The binder covered a mixed surface on an SRPBCC domain-containing protein from Microbacteriaceae, where helices and strands supplied aromatic and aliphatic side chains and the surrounding loops were rich in glycine and aspartate.

Target sequence: MRLTFSASRTLPASAERVWQLLTEPEQFAVWFGTDQVAVPLDELEMDVRPGGKMRATMRLPGGGEIRWRGVYVEVRAPEFLSMGLSDQPDDDLGVPIEFSLDTVVGGTRLTIVQDRGGFSDEQVERTIAGYGSFLETMDRMLASG

The starting design was a three-helix minibinder of 63 residues: DELDDPNMVRTARLLAEYLKENASEEEYERLKTALNGMLGMPGGNPKRAERFIELLEEFVAAQ

Structure prediction before any mutation:
């Protein structure tokens, strides 16, 4: 039995528009760093297809960097996207993180689902709160548009 | 401990130095929340985000 946790938010846009936030580099870069971390486009690669590769750099204030690599696993536009992801060059990518898009009253419910792994309850809570920051940034992007 | 690679330590130190000079307490807390999401994404490494935040807090307190 696989234990997971999730964070979700209903976004005021169509599933197709929310899909663009997840899959178009210029939009992905804005929410992946939130308003606090730069994600430079010239270091961002997103080959959004099954087996396609992803690379991104987060430039933190002060000059440190976090470098990401990933592989897309399932791509079912505009309803479902999953990918393996790691910020370590030698790690296995693990159980894919999943993005589900459901049309609901008021827009699209985006749900991020992750395997719990060995996370403590506290780490799960912190991760969910952090995913909330991504979702809030997506909401602001959509409201400004 | 076993997760203290030099790049993680350097990144946390640089961030702490920046935050001391440039951030309100509210901005610091918001960044910590976002970092828990970002570093929580690797899935199978439950201690990395926790350890990075611990290092960051230690370096901020030492200044």
């Amino acid at each position: 039995m696989r234990l997971t946790f999730s964070a979700s938010r209903t976004l005021p846009a169509s599933a197709e528009r929310v899909w663009q936030l997840l899959t178009e580099p210029e939009q992905f870069a804005v929410w992946f760093g939130t308003d606090q971390v730069a994600v430079p486009l010239d270091e961002l690669e997103m080959d959004v297809r099954p087996g396609g590769k992803m690379r991104a750099t987060m430039r933190l204030p002060g000059g440190g960097e976090i470098r990401w690599r990933g592989v897309y696993v399932e791509v079912r536009a505009p309803e479902f996207l999953s990918m393996g992801l790691s910020d370590q060059p030698d790690d296995d990518l693990g159980v894919p993180i999943e993005f589900s898009l459901d049309t609901v009253v008021g827009g699209t419910r985006l749900t991020i689902v992750q395997d719990r792994g060995g996370f403590s309850d506290e780490q799960v809570e912190r991760t969910i709160a952090g995913y909330g920051s991504f979702l809030e940034t997506m909401d602001r992007m959509l409201a400004s548009g | 401990d076993e997760l203290d690679d030099p790049n993680m330590v350097r990144t946390a130190r640089l961030l702490a130095e920046y935050l001391k000079e440039n951030a309100s307490e509210e901005e610091y807390e918001r960044l910590k929340t976002a970092l828990n999401g970002m570093l929580g994404m690797p899935g199978g490494n439950p201690k990395r985000a926790e350890r990075f935040i611990e290092l960051l807090e230690e370096f901020v307190a030492a200044q």

All structures and binding outcomes here were predicted by computation, and none was measured. Each candidate carried two substitutions, made in the baseline, the best design up to that point.

## Candidate 1

L35->V and A49->F replaced binder residues that only brushed target L60 and Q123, respectively. Engineered into the baseline, the pair was predicted to loosen binding. V35 settled against target L60, and F49 against F119, Q123 and R126, but binder L15 lost target P61. The added bulk may have displaced the binder.

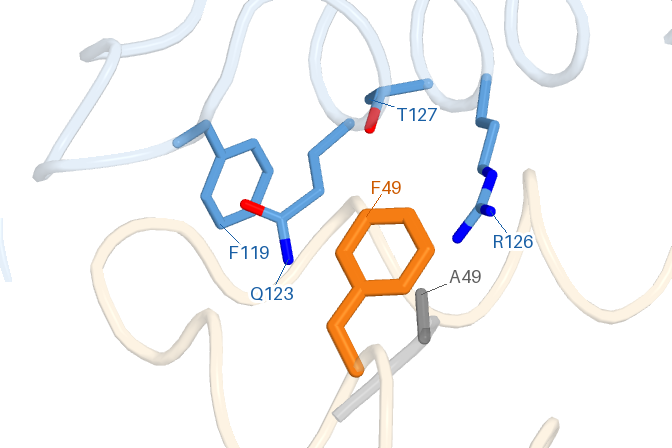
Binder A49->F near target F119, Q123, R126 and T127, with the old side chain gray, the new one orange and target residues blue. The close-ups each come from a single predicted structure, whose polar contacts are dashed; the description keeps to bonds found in a majority of the models.

## Candidate 2

L15->F altered a leucine resting on target P61, and E50->V a glutamate grazing target Q123 and R126. Together they gave a severely compromised predicted affinity. F15 reached target L60 as well as P61, and V50 met Q123, but the salt bridge from binder R30 to target D35 disappeared, perhaps outweighing the extra packing.

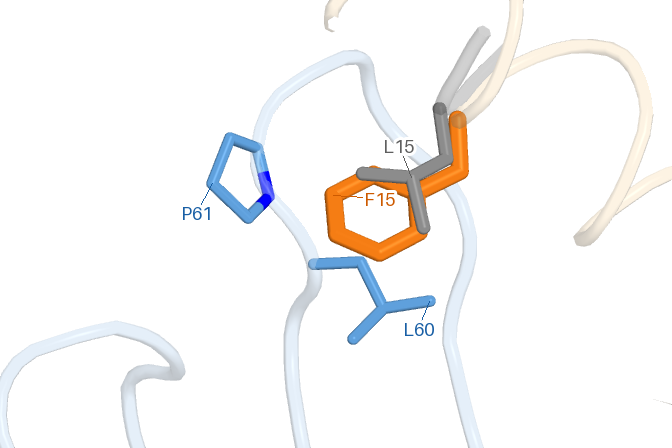
Binder L15->F beside target L60 and P61.

## Candidate 3

N7->D changed a residue at the fringe of target E65, while L15->I reshaped the contact with target P61. The pair was expected to lower affinity sharply. D7 made no lasting contact, and I15 shifted to target L60. Charge repulsion from target E65 or a poorer fit of isoleucine could have been responsible.

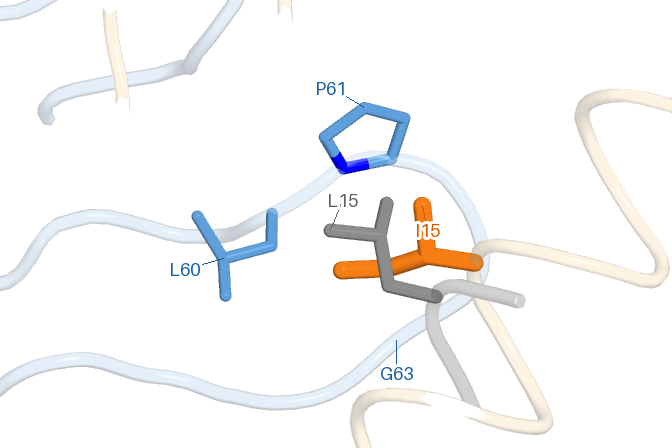
Binder L15->I near target L60, P61 and G63.

## Candidate 4

N36->T replaced an asparagine lying against target R126, and P42->A a loop proline skimming target L85 and L93. In the prediction, this candidate roughly matched the baseline, and it was not adopted. T36 kept target R126 and added a backbone hydrogen bond with Q123, while A42 met target W68. Losses elsewhere, including binder T33 against target A129, may have offset these gains.

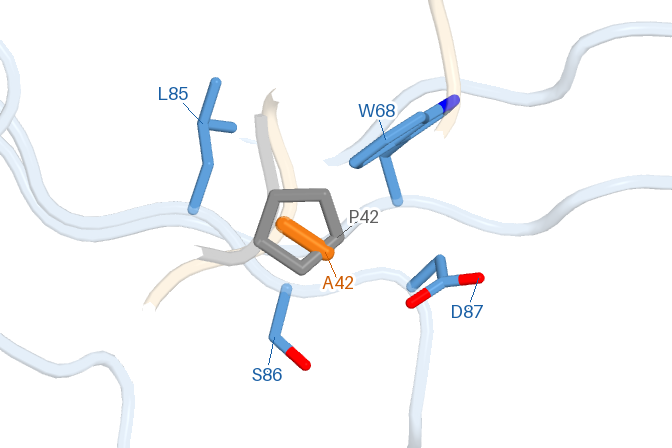
Binder P42->A near target W68, L85, S86 and D87.

## Candidate 5

L15->V shortened the side chain on target P61, and R48->K replaced an arginine that formed a salt bridge with target D87 and leaned on Q88. Versus the baseline, the candidate was predicted to bind worse. V15 moved to target L60, and K48 scarcely reached Q88. Lysine kept the charge but not the bridge, possibly for want of arginine's reach.

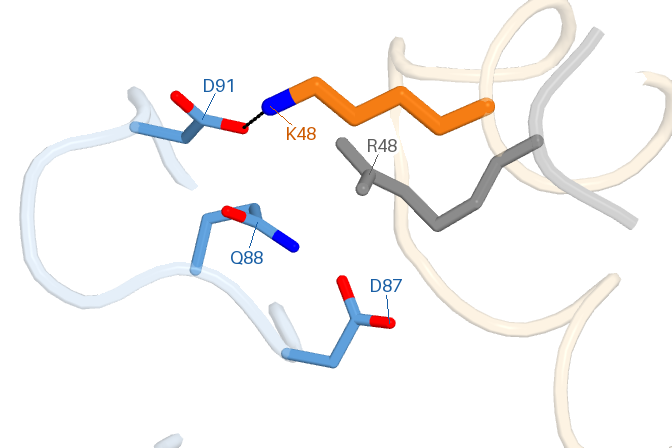
Binder R48->K near target D87, Q88 and D91.

## Candidate 6

Y18->R removed a ring lying on target P61 and G62, and T33->V removed the hydroxyl of a residue against target A129. These substitutions greatly loosened modelled binding. Both new residues kept the same partners, so the contacts explained little, although a flat ring plausibly suited the proline and glycine better than a flexible, charged chain.

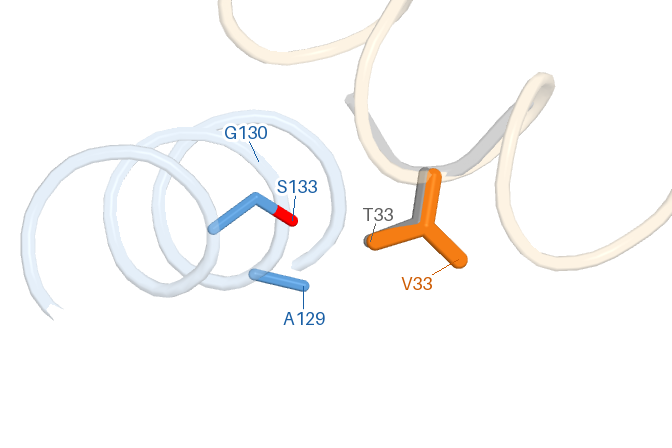
Binder T33->V beside target A129, G130 and S133.

## Candidate 7

L35->T changed a marginal contact with target L60, while G40->M added a side chain where the binder backbone hydrogen-bonded to target Q114. The resulting affinity was predicted to be much weaker. T35 remained marginal. M40 kept the bond and pressed against target F119, Q123 and T127, possibly crowding a close approach that glycine had allowed.

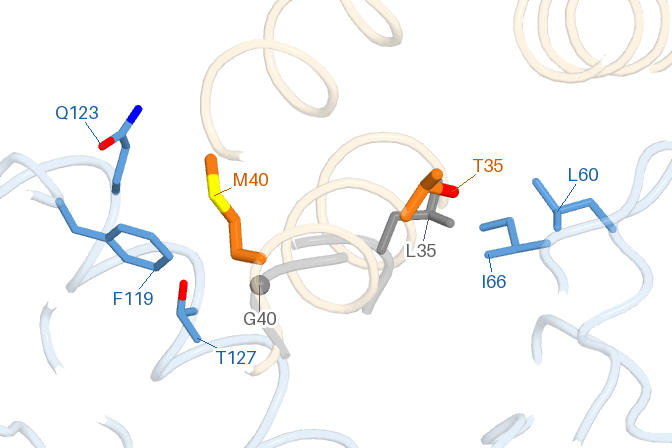
Binder G40->M and L35->T with target L60, I66, F119, Q123 and T127.

## Candidate 8

L14->I altered a residue skirting the target stretch from P61 to G64, and G40->I again replaced the glycine bonded to target Q114. A steep fall in affinity was expected. I14 stayed peripheral, while I40 kept the bond and met target F119, Q123 and T127. Binder M41 traded target W68 for I97, and binder R48 lost its salt bridge, again suggesting crowding.

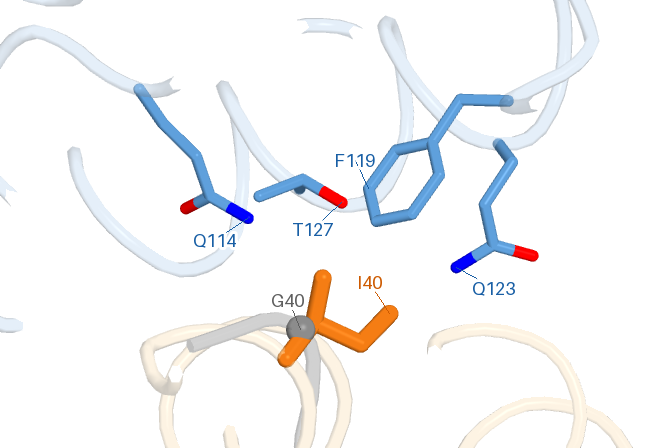
Binder G40->I among target Q114, F119, Q123 and T127.

## Candidate 9

G37->L enlarged a residue lying loosely along the target helix around G130. M41->H replaced a methionine nestled among target F32, W68, L85, Y131 and F134. The baseline was by far the better predicted binder. L37 met target G130, but H41 retained only W68 and Y131. The polar histidine probably suited this oily pocket poorly, and leucine may have been too large.

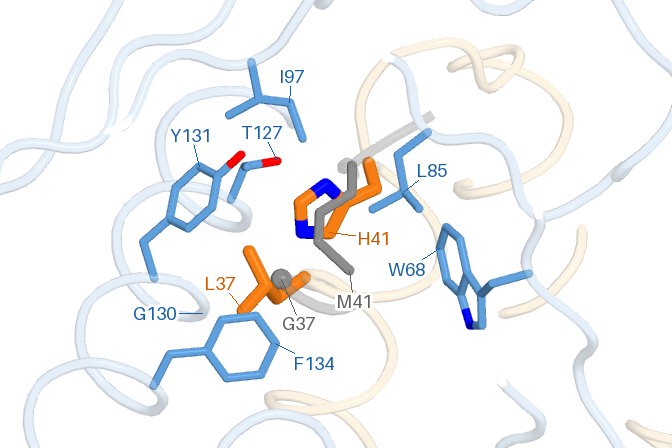
Binder M41->H and G37->L with target W68, L85, I97, G130, Y131 and F134.

## Candidate 10

Y18->L took the ring off target P61 and G62, and R48->Q removed the charge paired with target D87. The candidate was computed to bind far worse than the baseline. No reliable bound arrangement emerged, so new contacts could not be assigned. Disturbing two separate edges of the interface may have been too costly.

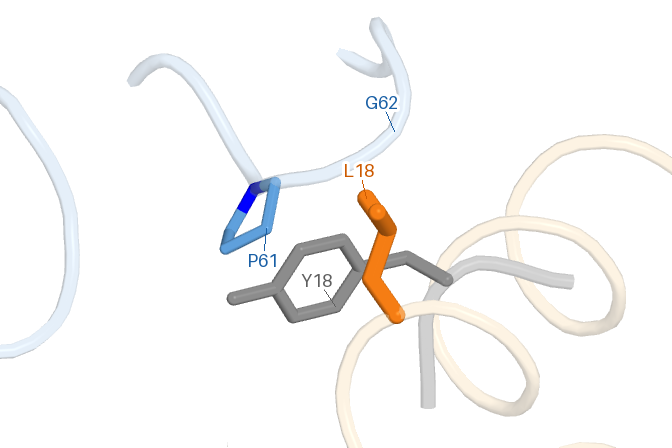
Binder Y18->L with target P61 and G62.

## Candidate 11

A34->L enlarged a residue in light contact with target T34, Q36, G130 and S133, while R48->G deleted the side chain bridging to target D87. The pair loosened predicted binding. L34 packed against target T34 and F134, but G48 had no persistent partner. The new packing apparently did not repay the loss of arginine, and flexible glycine may also have weakened the third helix.

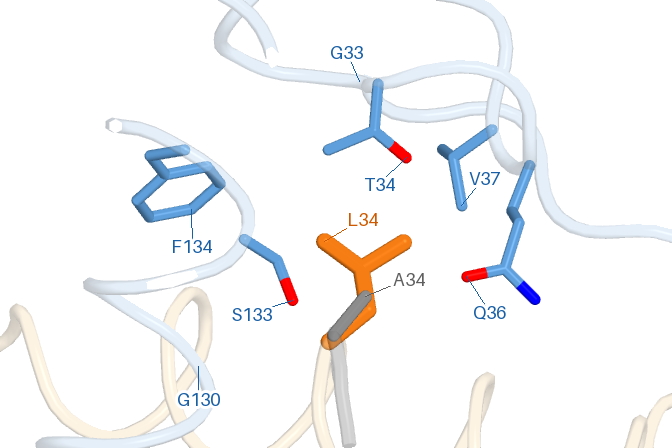
Binder A34->L near target T34, Q36, S133 and F134.

## Candidate 12

L14->H changed the leucine skirting target P61 to G64, and L31->K one that packed against target Q36 and shared a backbone hydrogen bond with it. Predicted affinity was heavily compromised. The placement of the binder was too uncertain to read contacts from. Both leucines may have supported the binder's own fold, a role that polar residues fill poorly.

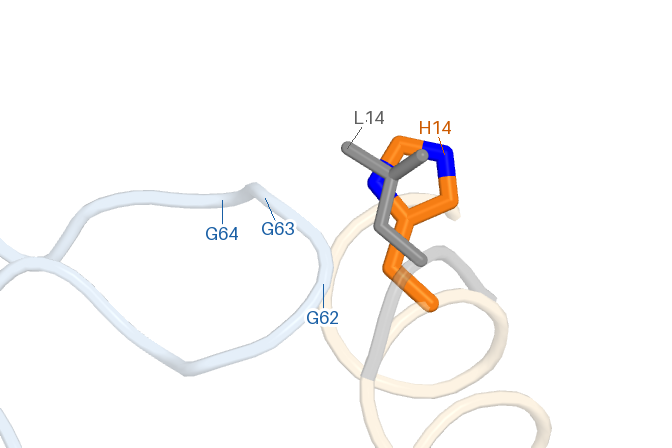
Binder L14->H with target G62, G63 and G64.

## Candidate 13

N36->S shortened the residue on target R126, and G40->A added a methyl group at the backbone bond to target Q114. These changes were expected to lower affinity. Both contacts survived, and A40 also met target F119 and T127. The loss was milder than with methionine or isoleucine at position 40, consistent with limited room, although the accompanying substitutions differed.

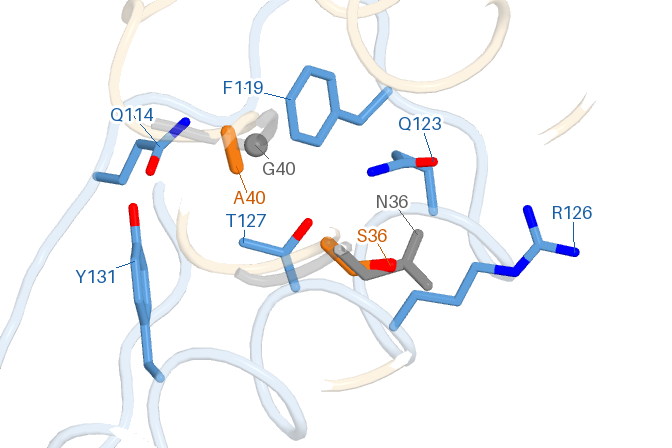
Binder G40->A and N36->S with target Q114, F119, R126 and T127.

## Candidate 14

Y18->I and R48->L put aliphatic side chains in place of the ring on target P61 and G62 and the charge at target D87. The baseline far outperformed this candidate in the prediction. As in candidate 10, no dependable complex was obtained, suggesting that hydrophobicity alone could not replace those interactions.

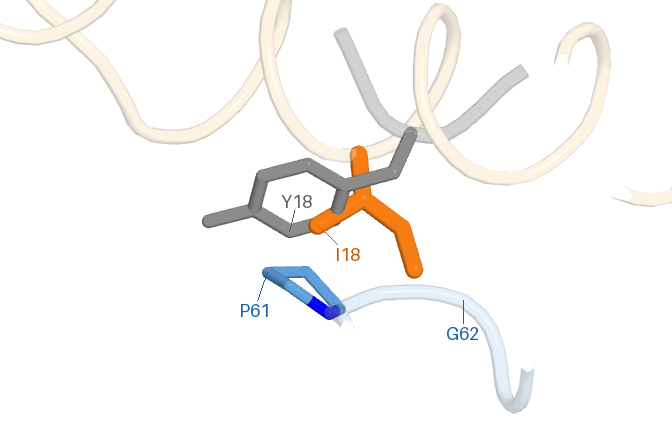
Binder Y18->I with target P61 and G62.

## Candidate 15

A34->G removed a methyl group near target T34, Q36, G130 and S133, while G37->A added one facing the target helix around G130. Versus the baseline, modelled binding was worse. G34 only brushed target Q36, whereas A37 packed against target G130, Y131 and F134. Either the lost helix-stabilizing alanine or crowding at position 37 could have explained the result.

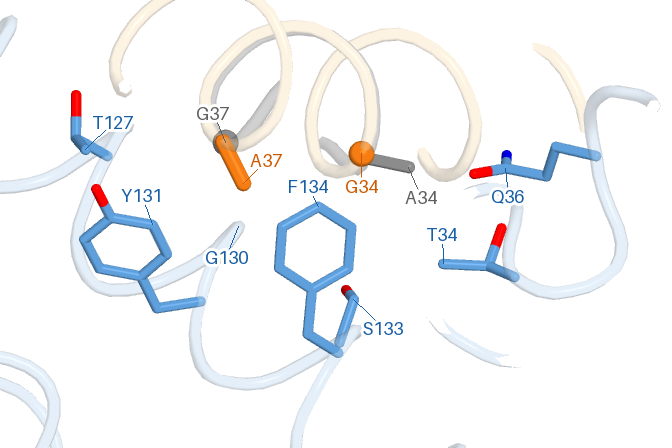
Binder G37->A and A34->G with target Q36, G130, Y131 and F134.

## Candidate 16

M8->Q changed a residue with no stable target contact, and P42->A again replaced the proline skimming target L85 and L93. The pair was predicted to tighten binding, and both substitutions entered the baseline. Q8 stayed off the interface, while A42 met target W68. Binder M41 exchanged target W68 for I97, and binder D5 gained a hydrogen bond to target Q88. Removing proline may have let the loop settle, but the same substitution had brought no net gain in candidate 4, so it could not take sole credit.

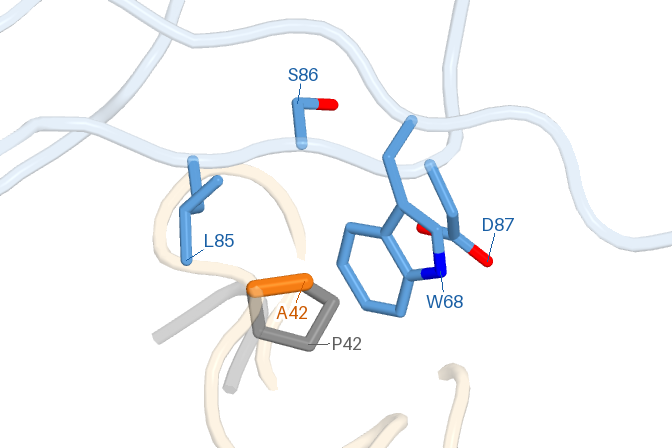
Binder P42->A beside target W68, L85, S86 and D87.

## Candidate 17

M38->Q replaced a methionine against target G33, V37, M58 and F134. M41->F replaced one now surrounded by target F32, L85, I97, F99, Y131 and F134. Predicted affinity improved, and both were carried forward.

Q38 packed against target F32, M58 and F134 and hydrogen-bonded to the F32 backbone. F41 kept all the methionine's partners and added target W31 and W68, while the backbone of binder G40 gained a bond to target Y131. A nonpolar ring probably filled the aromatic pocket better than methionine or histidine, and glutamine found a partner for its amide, though neither change was tested alone.

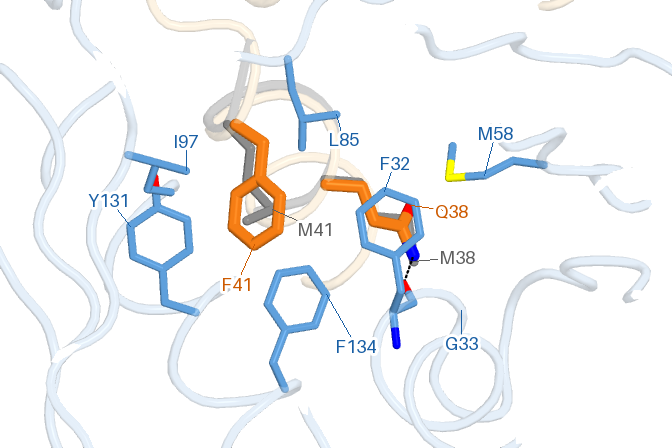
Binder M41->F and M38->Q among target F32, M58, L85, I97, Y131 and F134.

## Candidate 18

D5->S shortened the residue hydrogen-bonded to target Q88, and A49->L enlarged one grazing target Q123. The pair was expected to lower affinity greatly, and the baseline stood. S5 lost the bond, L49 packed against target Q123, and binder N45 lost its hydrogen bond to target D91. As in candidate 1, bulk at position 49 may have disturbed neighboring contacts.

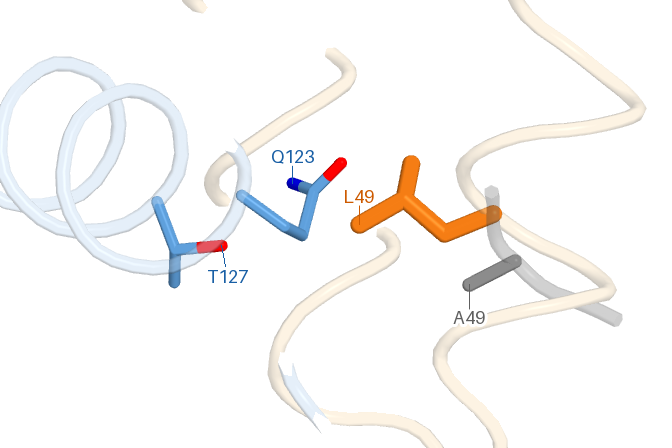
Binder A49->L beside target Q123 and T127.

## What the target favored

Candidate 17 was the best design overall. Carrying M8->Q, M38->Q, M41->F and P42->A, it was predicted to bind far better than the starting design, with a confidently modelled interface.

Final sequence: DELDDPNQVRTARLLAEYLKENASEEEYERLKTALNGQLGFAGGNPKRAERFIELLEEFVAAQ

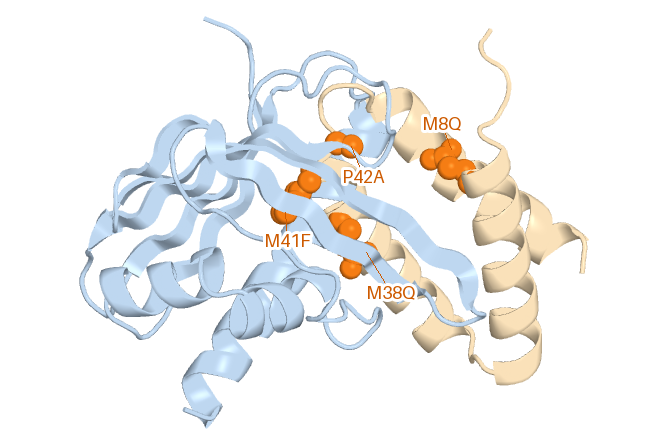
The final complex, with the target pale blue, the binder pale orange and side chains that differ from the start as orange spheres.

The predictions favored an interface centered on the binder's second helix and the following loop. Phenylalanine at position 41 filled the target's aromatic pocket, glutamine at 38 combined packing with a hydrogen bond to the backbone of target F32, and alanine at 42 lay against target W68. Glycine at 40 allowed a close approach, with backbone bonds to target Q114 and Y131.

At the edges, they favored binder L15 and Y18 on the target loop around P61, and polar partners for target D35, Q88 and D91, supplied by binder R30, D5 and N45. Arginine remained preferred at binder position 48, although in the final model it rested on target Q88 without the D87 salt bridge.

Because substitutions came in pairs, the warnings were provisional. The predictions argued against larger residues at binder positions 37, 40 and 49, and against polar ones at 14, 31 and 41. Added contacts often accompanied weaker predicted binding, and extra bulk appeared useful only where the target offered a pocket to receive it.